The target is a RloB family protein from Lachnospiraceae.

Target sequence: MKHAKSLISQADYYPKDGAQLWCVFDCDDNKDSELQAAISYSEKHGYKIAYSNPAFEYWYLLHFEKRNGYLKDSATVIDILKNKGYLENYGKSVDVFEELQEHQPEAIQYAKERVERLTRDQVAVICRDSNPVTTVYELVEFLNSKRT

Starting minibinder sequence: KKKKIKFKIYIPDTDDEEEIENALDEAEDEAADSEIDDDDKSVYLYFLSLLRSLKKGLGNIYIFAFKN

Every structure and effect described here was computed, and none comes from a binding experiment.

Trial 1 made the binder mutation K56T, which was predicted to leave binding about the same. In this loop, lysine had rested against the target's T148, and threonine hydrogen-bonded to it instead. The two contacts appeared to be of similar value, and the starting design remained the template.

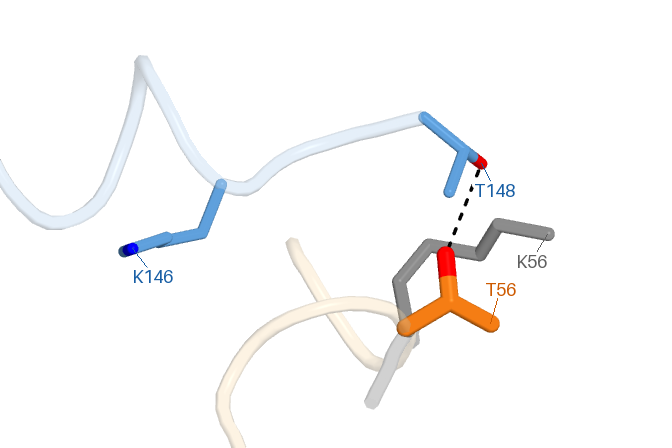
K56T beside target K146 and T148, with the old side chain gray, the new one orange and target residues blue. Each close-up shows one of several predicted models, with close polar atoms joined by dashes; the description keeps to bonds found in a majority of the models.

Trial 2 combined F47R, Y62F and A65K, for a large predicted loss. The complex could not be modelled reliably. F47, on the binder's second helix, had contacted target F56 and L139, while on the second strand Y62 had met target A19 and L21 and A65 had grazed target V24. Placing charges against hydrophobic residues was a plausible cause, though no mutation was tested separately.

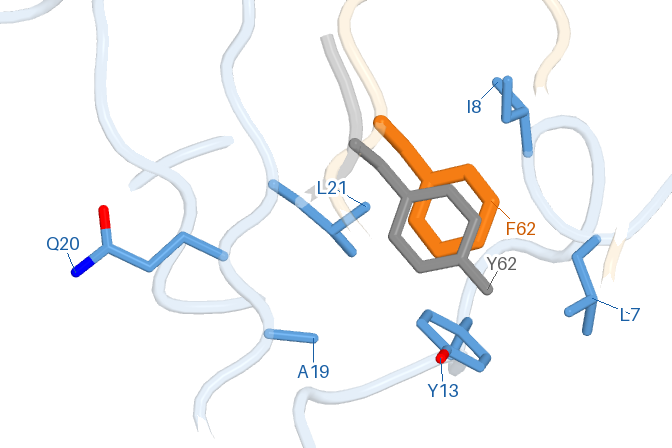
Y62F near target A19, Q20 and L21.

Trial 3 introduced L50W and S53L, with no appreciable predicted effect. Tryptophan kept the leucine's contacts with target F97, V140 and L143 and extended to N144 and R147. Position 53, on the same helix, traded target F97 for R147. Binder L51 lost target L143, however, so the extra bulk may have rearranged the packing without improving it.

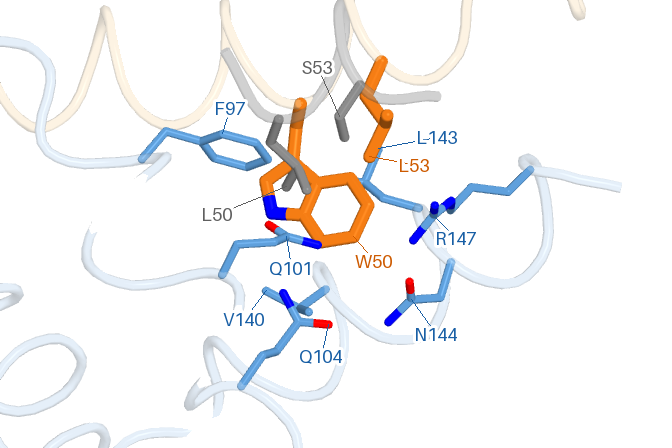
L50W and S53L among target F97, V140, L143, N144 and R147.

Trial 4 tested I63L, which was computed to be neutral. This second-strand position retained target L139 and added W22, while binder S42 lost its backbone hydrogen bond to target Y60. Either aliphatic side chain seemed to fit.

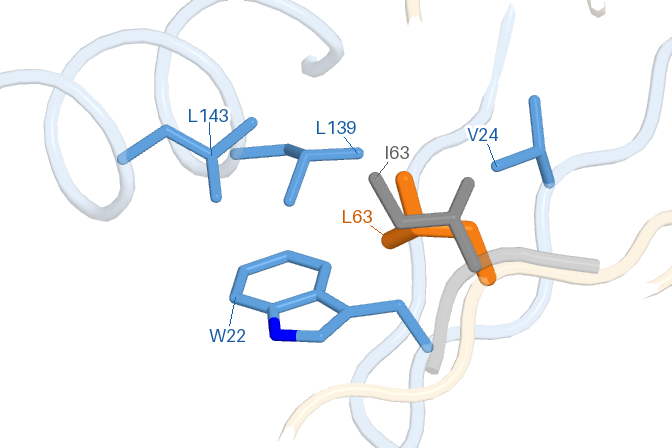
I63L near target W22 and L139.

In trial 5, K8L was predicted to strengthen binding. The lysine, on the binder's first strand, had made no consistent target contact, whereas leucine lay against target A4, a small nonpolar partner. Binder F64 and F66 also gained target Y47, although F66 lost its backbone hydrogen bond to V24. The benefit may therefore have been partly indirect. This variant became the template.

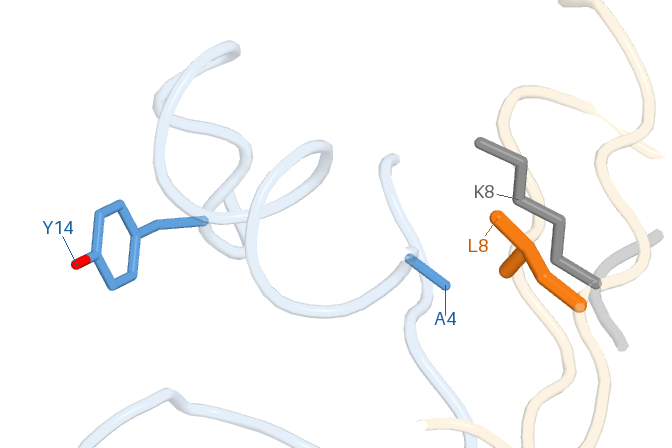
K8L with target A4 and Y14.

Trial 6 paired I5R with F66H, and the predicted effect was negative. Arginine gave up the contact that loop residue I5 had made with target K5, possibly through charge repulsion. Histidine, on the second strand, kept target C23 and gained F25 and a backbone hydrogen bond to V24, but left Y41 and Y47. The binder also shifted, and the mutations were dropped.

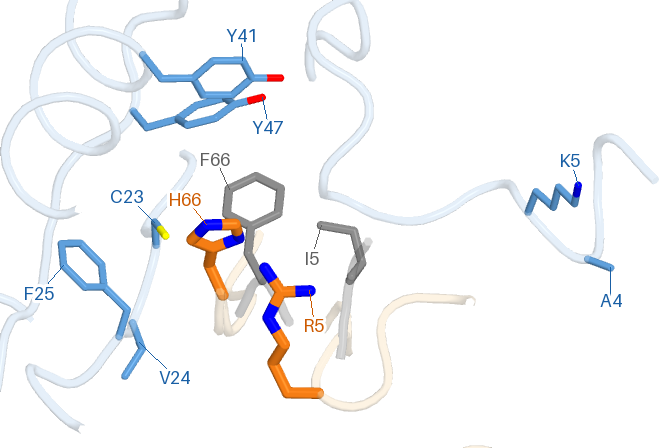
F66H and I5R with target K5, C23, V24, F25, Y41 and Y47.

The mutations of trial 7, D38T, S49L and L58W, were together expected to hurt. Position 38 had no stable contact before or after. Leucine at helix position 49 stayed against target F97 but could not make the serine's hydrogen bond to D95. Tryptophan at loop position 58 added target R147 to K146. The binder moved, perhaps to accommodate the larger side chains.

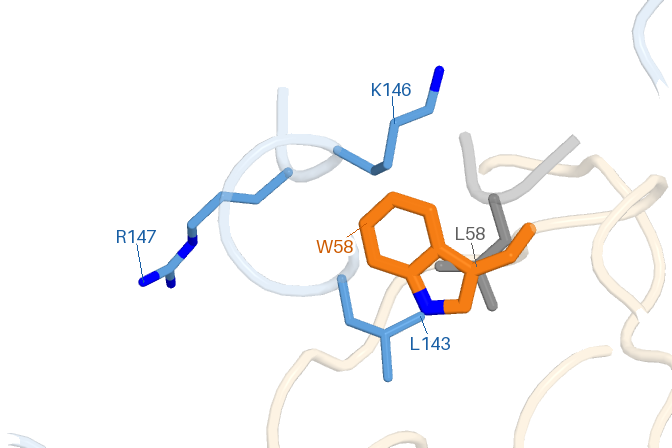
L58W beside target L143, K146 and R147.

Trial 8 brought together I36L, D39E and S53L, giving a predicted gain. Loop position 36 stayed clear of the target, and position 53 still met target F97. The longer glutamate at helix position 39 reached target I78 and Y90, although its charge remained near target E57. Binder D38, K41 and S42 all gained contact with target V94, suggesting a better seated helix. All three mutations entered the template.

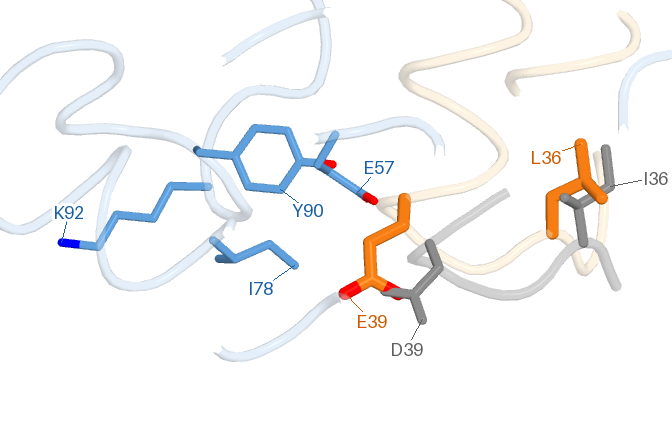
D39E and I36L with target E57, I78, Y90 and K92.

Trial 9 applied S42D, F47N and L53W to the second helix and was computed to be highly unfavorable. No dependable binding arrangement emerged. S42 had hydrogen-bonded to target Y60 and the V94 backbone, F47 had covered target V24, F56 and L139, and L53 had met target F97. A charge at the serine's site, a polar group on the hydrophobic patch or the tryptophan's bulk could each have contributed.

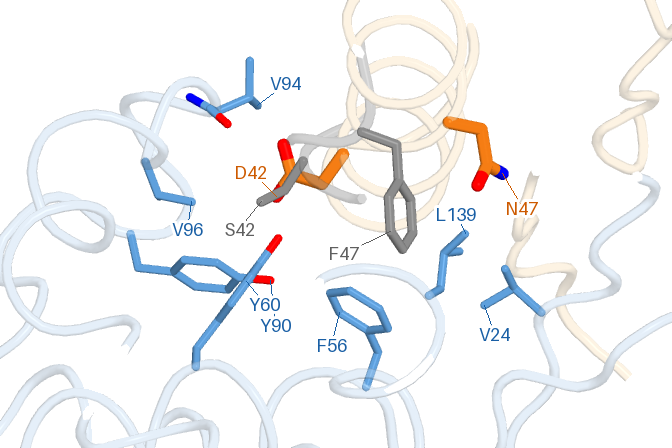
F47N and S42D, laid onto the template's pose, near target V24, F56, Y60, V94 and L139.

In trial 10, K2Y and I61L were expected to help. Tyrosine brushed target Y41, which the original loop lysine had not contacted, and neighboring binder K3 settled against it too. Position 61, on the second strand, exchanged target F142 and L143 for Q20. That loss of hydrophobic contact did not obviously explain the improvement. The pair was carried into the template.

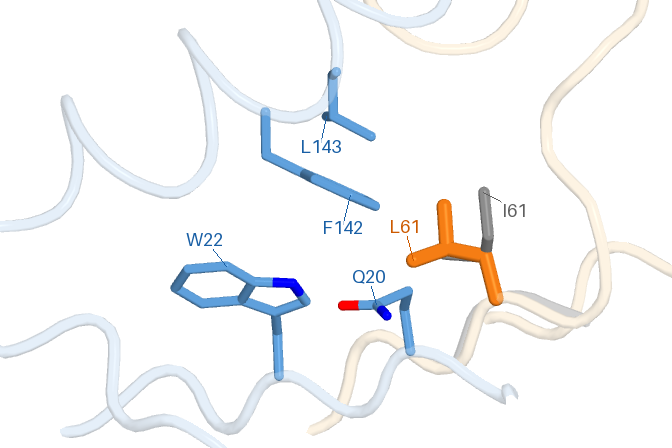
I61L among target Q20, W22, F142 and L143.

Trial 11 combined E30H, K56L and A65V, which were predicted to weaken binding greatly. Position 30, on the first helix, made no lasting target contact in either form. Leucine at 56 engaged target L143 and K146 more than lysine had, and valine at 65 only skimmed target V24. Binder K3 lost target Y41 and binder F47 lost V24, but these changes hardly accounted for so large a drop.

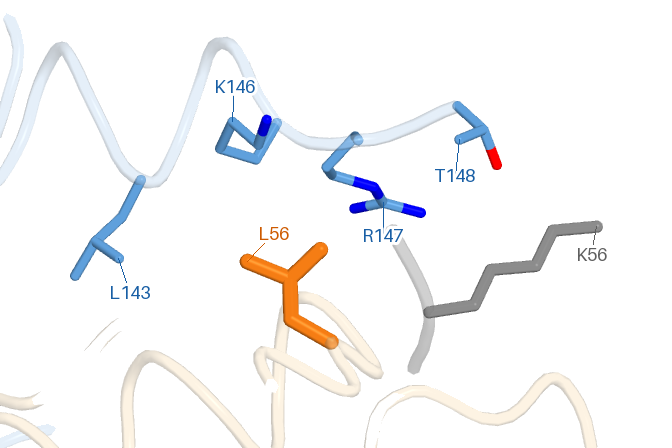
K56L near target L143, K146, R147 and T148.

For trial 12, L8K with E30R, the predicted effect was negative. Restoring lysine removed the contact that L8 made with target A4 in the template, while position 30 again stayed off the target. The result agreed with the preference for leucine in trial 5, although the charge reversal at 30 may have contributed.

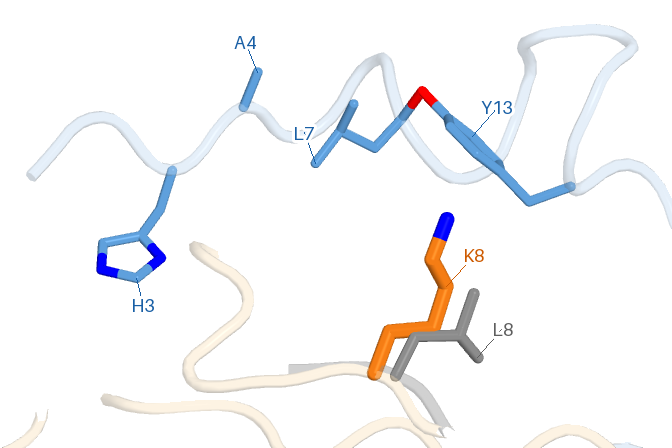
L8K near target H3, A4, L7 and Y13.

Trial 13 tried E30R with F47M and produced a large predicted loss. Arginine again found no target partner. Methionine kept target F56 and L139 but lost V24, suggesting that a flexible chain filled this site less well than a ring. Because E30R was also present, the loss could not be assigned to F47M alone.

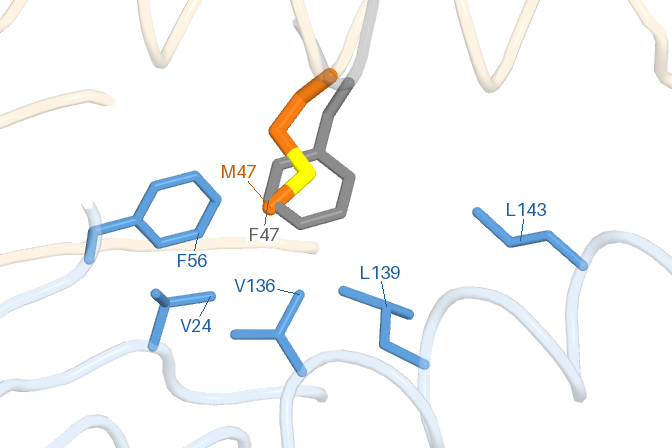
F47M among target V24, F56, V136, L139 and L143.

Trial 14 introduced D38N, L54A and L58F, a combination computed to be favorable. Asparagine kept target V94 and donated a hydrogen bond to the G91 backbone, which a charged aspartate side chain could not do. In the loop after the second helix, alanine at 54 left target L143 and R147 for K146. Phenylalanine at 58 met target L143 and K146, where leucine had no persistent contact in the template. Shrinking one residue may have made room for the other. The variant became the new template.

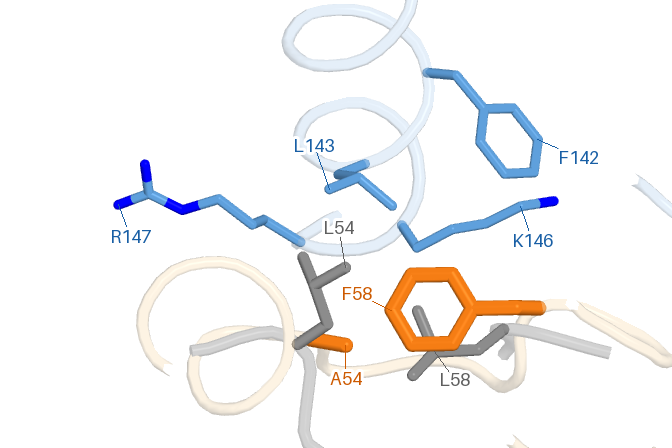
L58F and L54A beside target F142, L143, K146 and R147.

In trial 15, S49A, L50I and L53F were expected to hurt substantially. Positions 49 and 50 kept their target partners, and phenylalanine at 53 exchanged target R147 for F97 and Q101. The binder shifted, with its K6 now bonding to target V24 and D26, while its S42 lost the backbone hydrogen bond to Y60. Altered side-chain shapes may have unseated the helix despite the retained contacts.

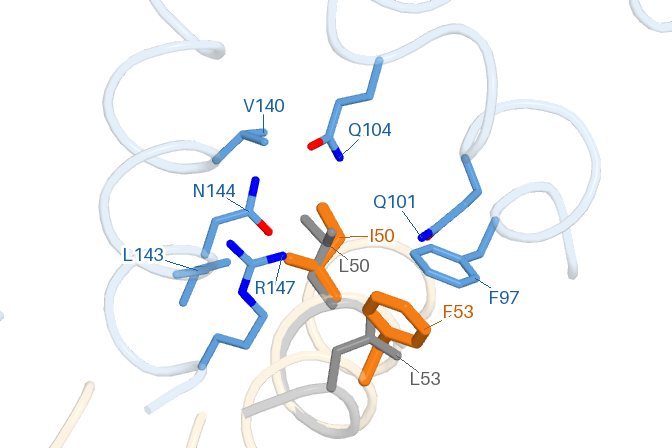
L50I and L53F near target F97, Q101, V140, L143 and R147.

Trial 16 made the single mutation F64Q, and the predicted effect was strongly negative. F64 had formed backbone hydrogen bonds with target W22 and V24 and had lain against W22, C23 and Y47. Glutamine kept none of this and only grazed target I8 in a displaced binder. Since glutamine can make the same backbone bonds, the ring probably helped hold the strands together.

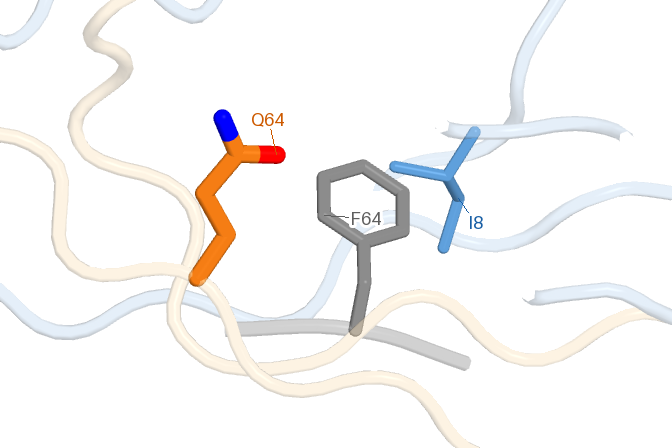
F64Q near target I8, with the old binder laid onto the new pose.

Trial 17 tested L51M, which was predicted to weaken binding sharply. Both side chains contacted target L143 from the second helix. Elsewhere, binder S42 lost its backbone hydrogen bond to target Y60, F47 exchanged target V24 for V136, and K56 lost packing with target K146. Leucine's branched shape may have supported the surrounding interface, though the contacts explained the size of the loss poorly.

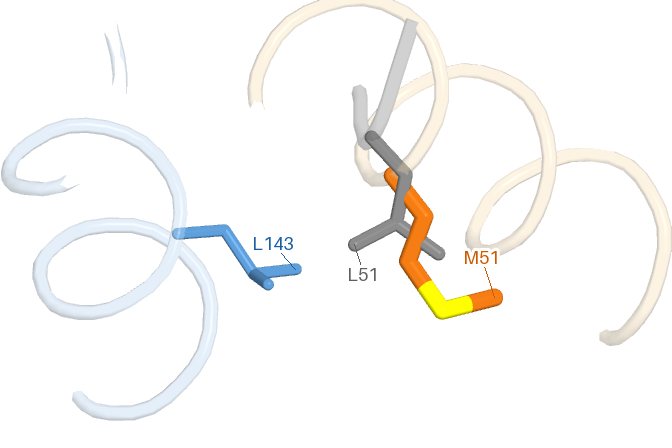
L51M beside target L143.

The best design overall was the template from trial 14, carrying K2Y, K8L, I36L, D38N, D39E, S53L, L54A, L58F and I61L. It was predicted to bind far better than the starting design, with a confidently modelled interface.

Final sequence: KYKKIKFLIYIPDTDDEEEIENALDEAEDEAADSELDNEDKSVYLYFLSLLRLAKKGFGNLYIFAFKN

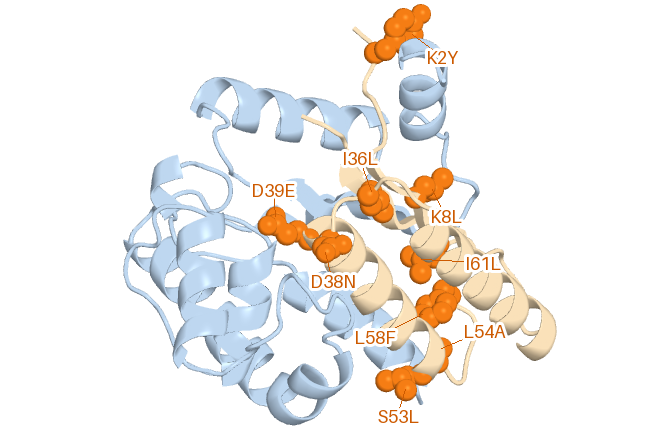
The final complex, with the target pale blue, the binder pale orange and side chains that differ from the start as orange spheres.

The predictions favored a binder that laid a helix across the target's hydrophobic surface and paired a strand with target Q20, W22 and V24. On the helix, Y46, F47, L50 and L51 supplied aromatic and aliphatic contacts to target F56, W59, F97, L139, V140 and L143, although Y46 was never varied. Neutral polar N38 and S42 supplied hydrogen bonds to target G91, Y60 and V94. On the strand, phenylalanine was favored at 64, while 63 accepted isoleucine or leucine. Leucine at binder position 8 helped on its own, whereas A54 with F58 near target L143 and K146 was supported only as part of a combination.

The clearest changes to avoid were glutamine at binder position 64 and methionine at 51, each predicted to be very costly alone. Every variant that replaced F47 also fared much worse, and every variant altering E30 or S49 lost ground, though always alongside other mutations. Added bulk or new contacts did not reliably help, and the predictions favored refining the edges while preserving the central helix contacts and strand pairing.